# Mutating a minibinder against a nuclear transport factor 2 family protein

The target, from an Acidimicrobiia bacterium: MNLDLATVTTSPANDSGASLNADDRAAIADLLYAYAWHLDRNEPEEVGEVFSEDASLDYGPEYPTIVGRREIVEAVARGQREIFSGCSHHISNVRISPAGDEEAAVTSYVYSWTQYRSGAPDGDMWGQYHCRVRRTDEGWRIAEMVLRVAGMKNFHRGSMHPIGRRP

The starting 89-residue binder: DDEDVPFVSRIEVESDGGAYELEIRITKNRTARVRLENIKDPSDVVEREIRIIKSEDKVELDEEDLEGIESVRKFIKDAVFIYYFGAVI

Co-folded model of the target and the binder:
């Protein structure tokens, strides 16, 4: 399913036959808040809990997509162990667009500050998470997450998916 | 004409001689093309191509290729590590 910001602004949340209820919307938004919280505390296993077992994570065109909760946890743990000595993620502007009864498209903004073990200058990144979330037996989980970047400063990630700013 | 260079990282570093831009381009041939340029003096520039030794869970740089820029080794290693292993942040 394609994420569409225009769809978010015309969300069928007012459609009583297909809309997510308030508890669903709160649970979905909390996936992103929990993701940021556990990342910043260096709690990789708990980061993994926001993802479905078969989830995918796409952090840029130059990286293989990470597939599987276990693989995501290891990627987080390795980065925190080897590269990052600190970080702070700030989630805002969460928008939820239902995609049937069991899925939704979700976008949020993220600002992150990152400290490196190497002593490189602190990194800043302004971006968006574009997600697909799905209802599972365990509750709502992120099934796909794509990071899109508006800008970065001293952020050691090279080429990234752009947010699609019009010229 | 540059080769297909899929990854680019740029950071500013500071030293006694002022501010430098470190640009790191990681190639598909397991090398890092590095450019270190003094921001206020474009004639003060060093370029290197550094061989990358990648194993299952770590990367190393060929130390012979780092002659004269050893001070930025760890920044280059960070970029190389992130390229090969991804860093979820």

The binder's first strand ran along the target's Asn154–Gly158 loop, while its helix lay against target Ser118–Ala120 and Ile83. Its C-terminal tail reached a largely hydrophobic patch that included target Leu57, Tyr59 and Phe84.

All structures and binding outcomes here were computed, not measured. Each variant was compared with the parent sequence, the best design up to that point.

## Asp78Gly

Asp78Gly on the binder lowered predicted binding. The helix aspartate had hydrogen-bonded to target Ser118, whereas glycine only grazed Ile83, and the binder's strand lost contacts with His156. Both the missing bond and a more flexible helix may have contributed.

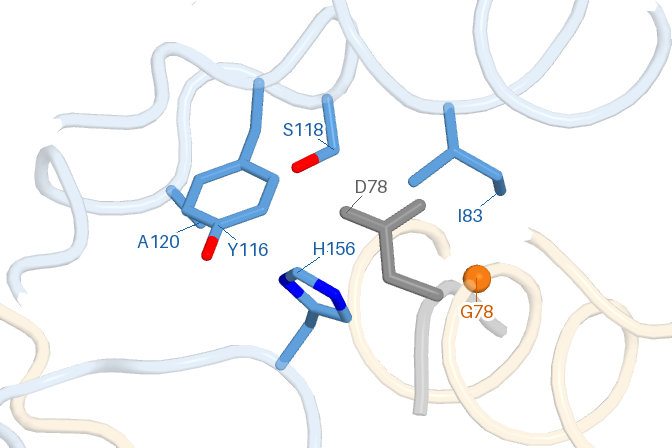
Asp78Gly near target Ile83 and Ser118, with the old side chain gray, the new one orange and target residues blue. In every panel, a dashed line is a polar contact in that particular model; the discussion ignores those that don't recur across predictions.

## Phe75Trp/Ile82Trp

Predicted affinity fell sharply with Phe75Trp/Ile82Trp. Of target Ser118–Ala120, Trp75 retained only Ala120. Trp82 reached target Phe84 and Phe155, but the binder's Ala87 lost its backbone bond to Arg157. Two bulky indoles may have crowded the helix face.

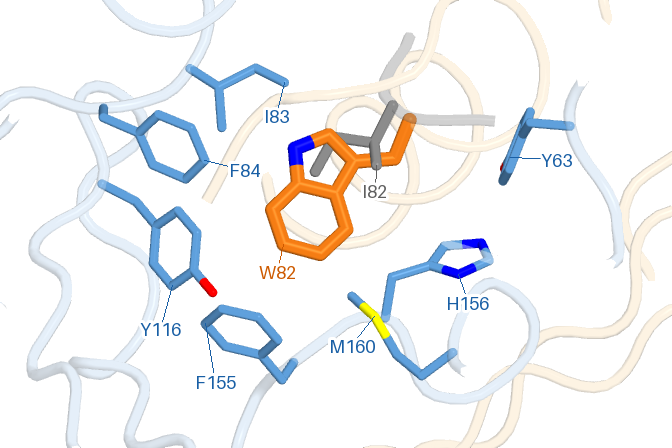
Ile82Trp among target Tyr63, Ile83, Phe84, Phe155 and His156.

## Phe7Ala/Ala87Val

The Phe7Ala/Ala87Val variant had higher predicted affinity and became the parent sequence. Ala7 gave up packing against target Tyr63, Arg157 and Gly158 but made a backbone bond to Ser159. In the tail, Val87 kept alanine's contacts and added target Arg78 and Gly79, plausibly filling spare room. Neither mutation was tested alone.

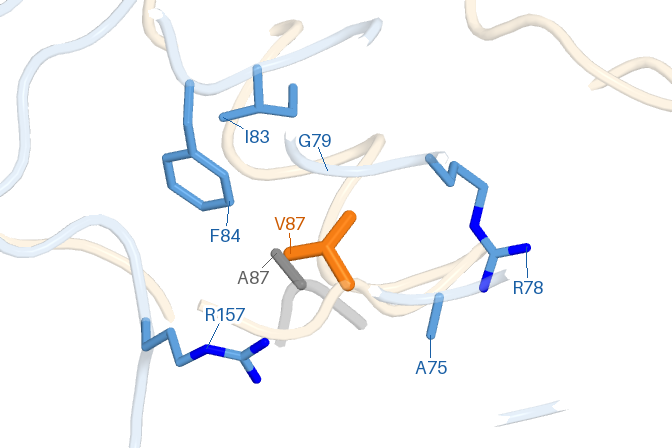
Ala87Val beside target Arg78, Gly79, Phe84 and Arg157.

## Ile82Met

I'd call Ile82Met neutral for predicted binding, and it was not kept. Methionine retained the contact with target Ile83 and added Phe84 and His156. A flexible hydrophobic chain evidently fitted, though the extra contacts brought no clear gain.

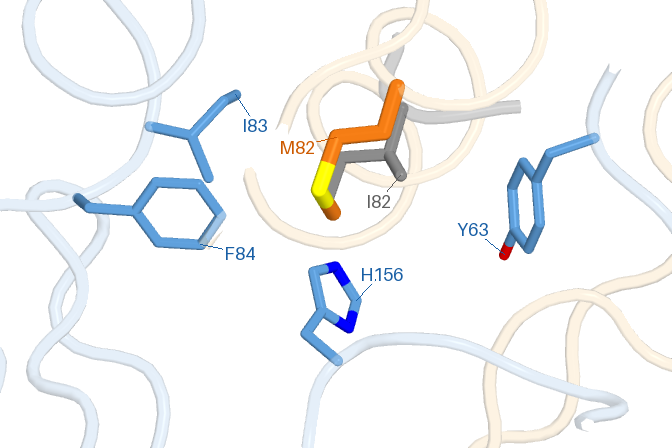
Ile82Met with target Ile83, Phe84 and His156.

## Phe81Met/Ile82Gln

Our calculations indicated that Phe81Met/Ile82Gln strongly disfavored complex formation. Phe81 had covered target Arg78, Glu82 and Ile83, while methionine touched only Glu82. Gln82 hydrogen-bonded to target Tyr116 and the His156 backbone, but the pose shifted. New polar bonds apparently could not replace the hydrophobic packing.

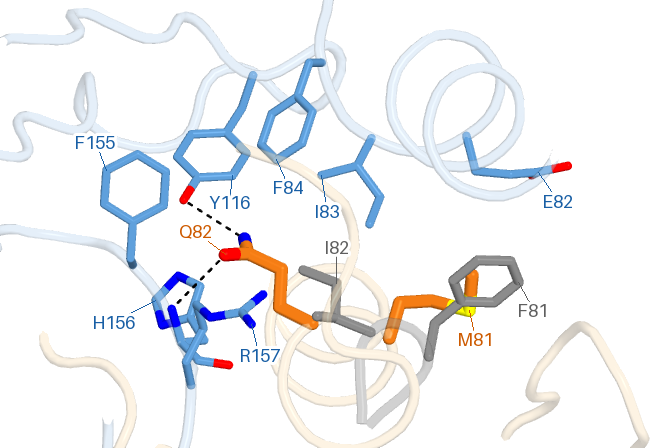
Phe81Met/Ile82Gln near target Glu82, Ile83, Tyr116 and His156.

## Ile11Phe

With Ile11Phe, predicted binding went up, and the mutation was carried forward. Isoleucine had touched target Asn154 and His156; the ring also reached Tyr116, Ala120 and Phe155, bridging two target segments. The binder's Arg10 gained backbone bonds to Asn154 and Phe155. These gains seem to have outweighed lost hydrogen bonds, including those from the helix to target Ser118.

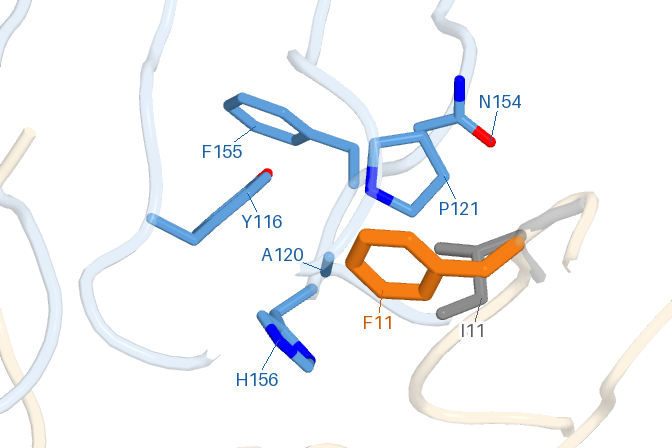
Ile11Phe among target Tyr116, Ala120 and Asn154–His156.

## Phe11Ser

Phe11Ser brought a steep drop in computed affinity. Serine touched only target Asn154, and the neighboring Ser9 and Arg10 lost their hydrogen bonds to the target loop. This suggested that the ring also held the strand in place.

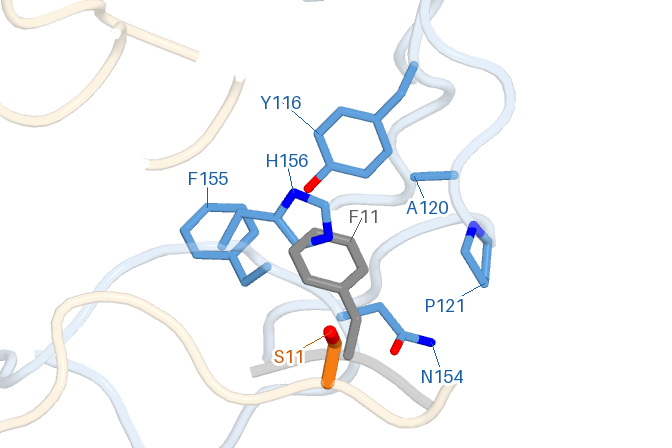
Phe11Ser with target Tyr116, Ala120 and Asn154–His156.

## Ala79Glu

The Ala79Glu variant was predicted to bind less well than its parent. Alanine had barely met target His156, and glutamate only brushed His156 and Arg157, forming no salt bridge. The binder's Val8 and Ser9 lost bonds to those residues, so the longer, charged chain may have disturbed the strand pairing.

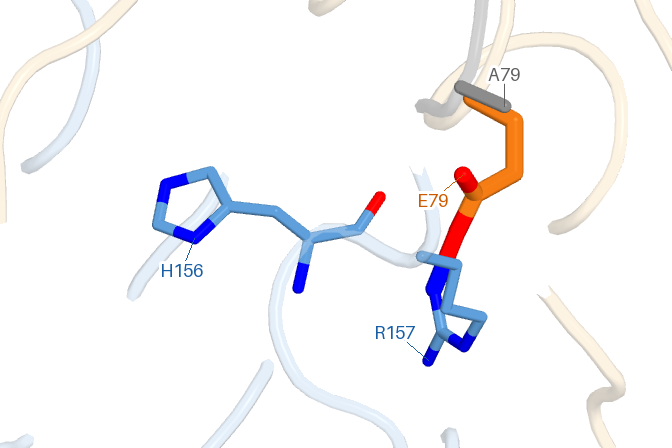
Ala79Glu beside target His156 and Arg157.

## Phe11Asn/Ile89Thr

I'd count Phe11Asn/Ile89Thr a heavy loss for predicted binding. Asn11 scarcely reached the target loop. Thr89 kept the backbone bond to target Tyr59 but traded packing on Phe84, Cys87, His89 and Thr114 for His156. Both mutations made a hydrophobic contact polar, and their costs could not be separated.

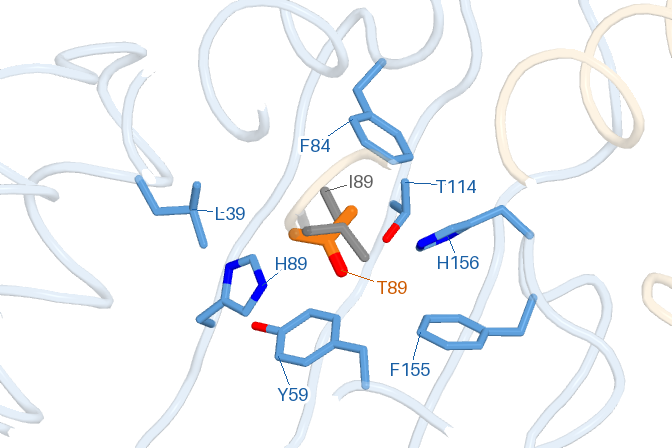
Ile89Thr near target Tyr59, Phe84, His89, Thr114 and His156.

## Arg10Thr/Ile82Tyr

The calculations weighed heavily against complex formation for Arg10Thr/Ile82Tyr. Thr10 kept the backbone bond to target Phe155 but not Asn154. Tyr82 left target Ile83 to lie against His156 and Arg157, and the binder's tail rearranged, with Val88 losing its bond to Ala75. The ring may have been too large for this position.

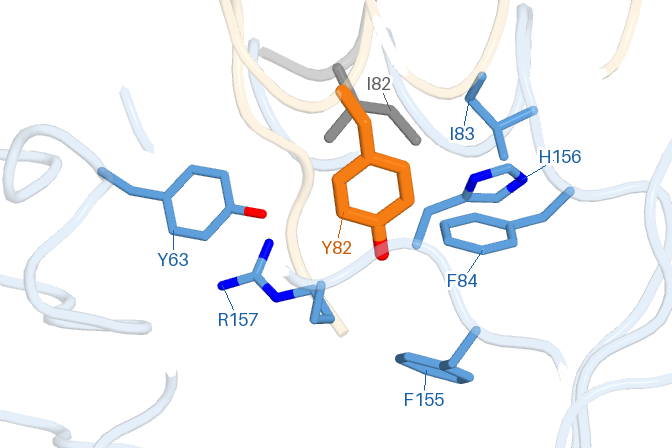
Ile82Tyr among target Ile83, His156 and Arg157.

## Lys74Leu

Lys74Leu left predicted binding far weaker. Lysine had rested against target Ser118, but the variant could not be placed reliably on the target. That one modest contact did not explain so large an effect.

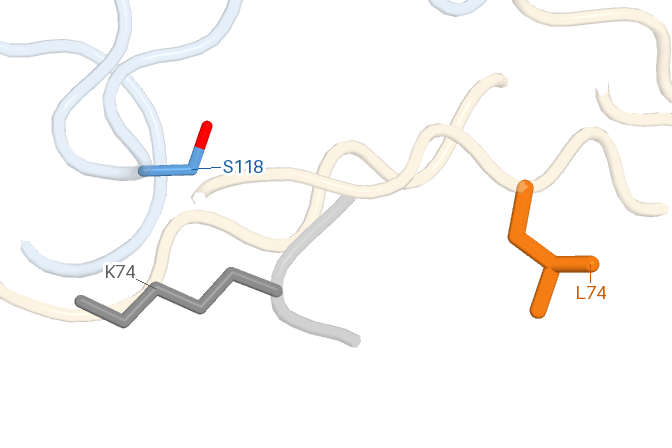
Lys74Leu near target Ser118, with the variant laid onto the parent's pose.

## Phe11Leu/Phe81Asn

Modelled affinity dropped sharply for Phe11Leu/Phe81Asn. Leu11 touched only target Asn154 and His156, much as isoleucine had, and Asn81 merely skimmed Ile83. Losing both rings probably loosened strand and helix together.

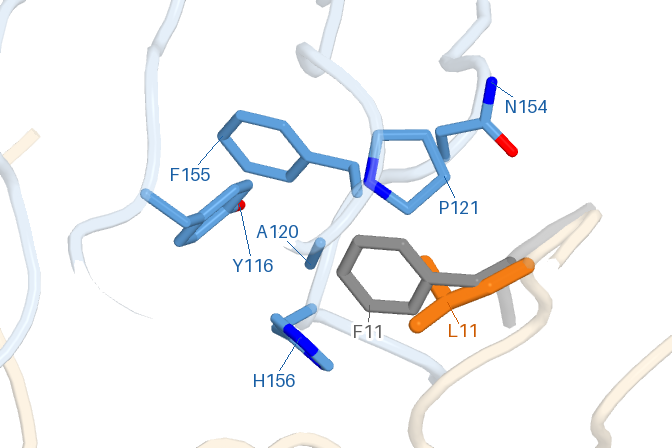
Phe11Leu with target Tyr116, Ala120 and Asn154–His156.

## Arg10Lys/Tyr83Glu

The Arg10Lys/Tyr83Glu variant had about the same predicted affinity as its parent and was not kept. Lys10 retained the backbone bond to target Phe155, though not Asn154. Tyr83 had only grazed target Glu62 and Tyr63, and glutamate made no lasting contact. Neither side chain seemed to contribute much directly.

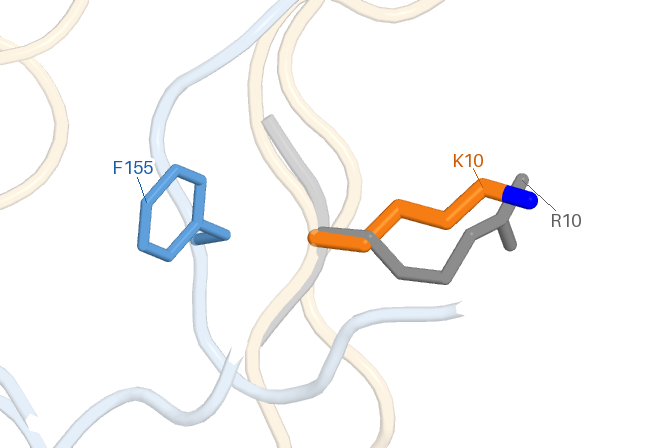
Arg10Lys beside target Phe155.

## Arg10Tyr/Ile82Leu

I'd call Arg10Tyr/Ile82Leu a loss for predicted binding. Tyr10 also kept only the backbone bond to target Phe155, while Leu82 held His156 but exchanged Ile83 for Tyr63. Leucine's different branching may have fitted less well, though the tyrosine could share the blame.

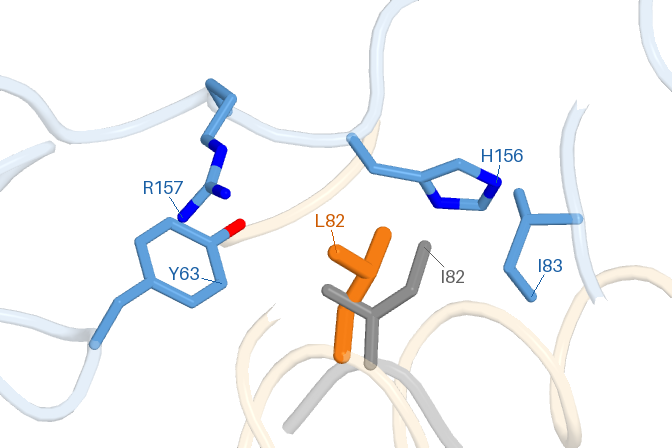
Ile82Leu among target Tyr63, Ile83 and His156.

## Pro6Val/Phe81Asn

Our calculations showed Pro6Val/Phe81Asn strongly disfavoring the complex. Position 6 stayed peripheral, near target Glu62. Asn81 again gave up the packing across target Arg78, Glu82 and Ile83, making it the likelier cause.

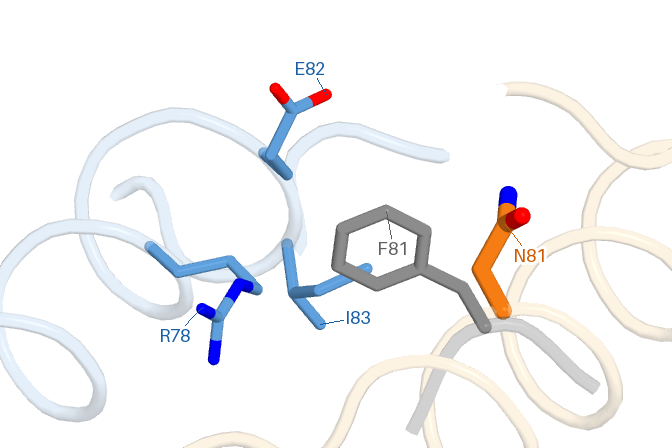
Phe81Asn against target Arg78, Glu82 and Ile83.

## Pro6Glu/Phe75Tyr

Pro6Glu/Phe75Tyr raised predicted binding and gave the new parent sequence. Glu6 barely met target Glu62, and Tyr75 covered Ser118–Ala120 just as phenylalanine had. The differences lay elsewhere: the binder's Ala7 and Val8 engaged Glu62, and Val13 reached Pro121. Removing proline may have let the strand settle, but neither mutation could be credited alone.

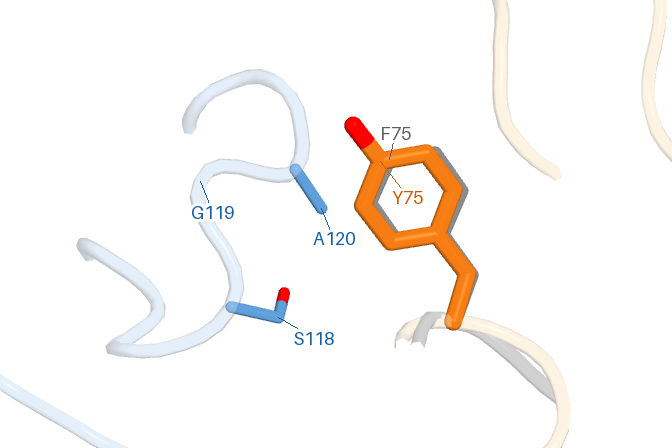
Phe75Tyr over target Ser118, Gly119 and Ala120.

## Phe11His/Gly86Glu

Computed affinity fell steeply with Phe11His/Gly86Glu. His11 barely reached target Asn154, and the binder's Ser9 and Arg10 lost hydrogen bonds to the loop. Glu86 kept the backbone bond to target Arg78 and added a contact with Tyr63. The smaller, more polar ring was probably a poor substitute, though losing glycine's flexibility may also have mattered.

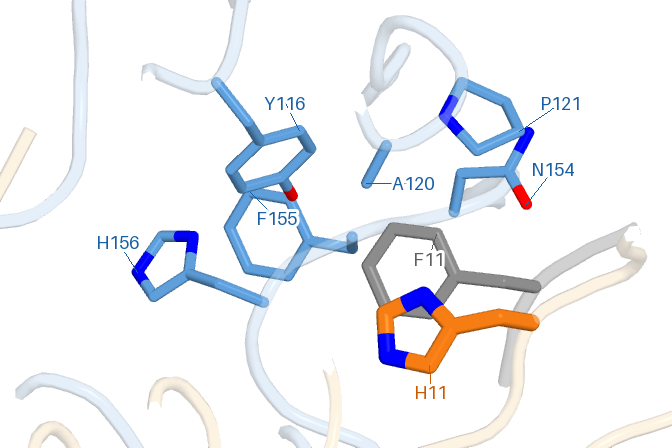
Phe11His near target Tyr116, Ala120 and Asn154–His156.

## The resulting design

The best design carried Pro6Glu/Phe7Ala/Ile11Phe/Phe75Tyr/Ala87Val. It was predicted to bind far better than the start, with a confidently modelled interface.

Its sequence: DDEDVEAVSRFEVESDGGAYELEIRITKNRTARVRLENIKDPSDVVEREIRIIKSEDKVELDEEDLEGIESVRKYIKDAVFIYYFGVVI

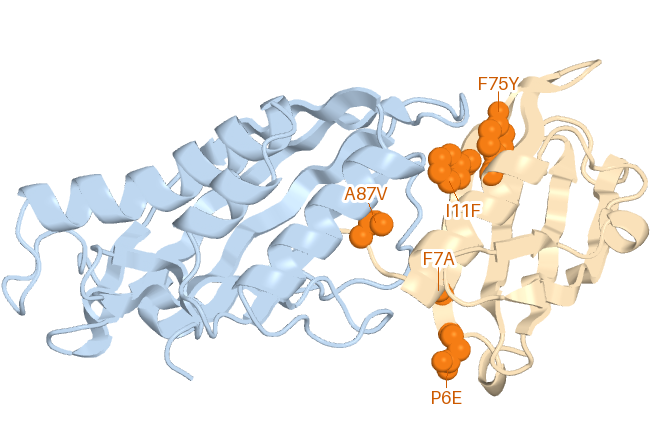
The whole final complex, with the target pale blue, the binder pale orange and side chains that differ from the start as orange spheres.

## What the target wanted

The predictions favored a binder strand paired with target Asn154–Gly158 and anchored by Phe11, whose ring reached across to Tyr116 and Ala120. Every variant with a smaller or more polar residue there fared worse.

On the binder's helix, they favored Tyr or Phe at 75 over target Ser118–Ala120, Phe81 across Arg78, Glu82 and Ile83, and Ile or Met at 82. Lys74, Asp78 and the small Ala79 were best left alone. In the tail, the favored design packed Val87 against target Gly79 and Phe84, Val88 against Leu57 and Tyr59, and Ile89 against Phe84, Cys87 and His89.

The changes to avoid were polar replacements at 11, 81, 82 and 89, and large rings at 82, although most of that evidence came from paired mutations.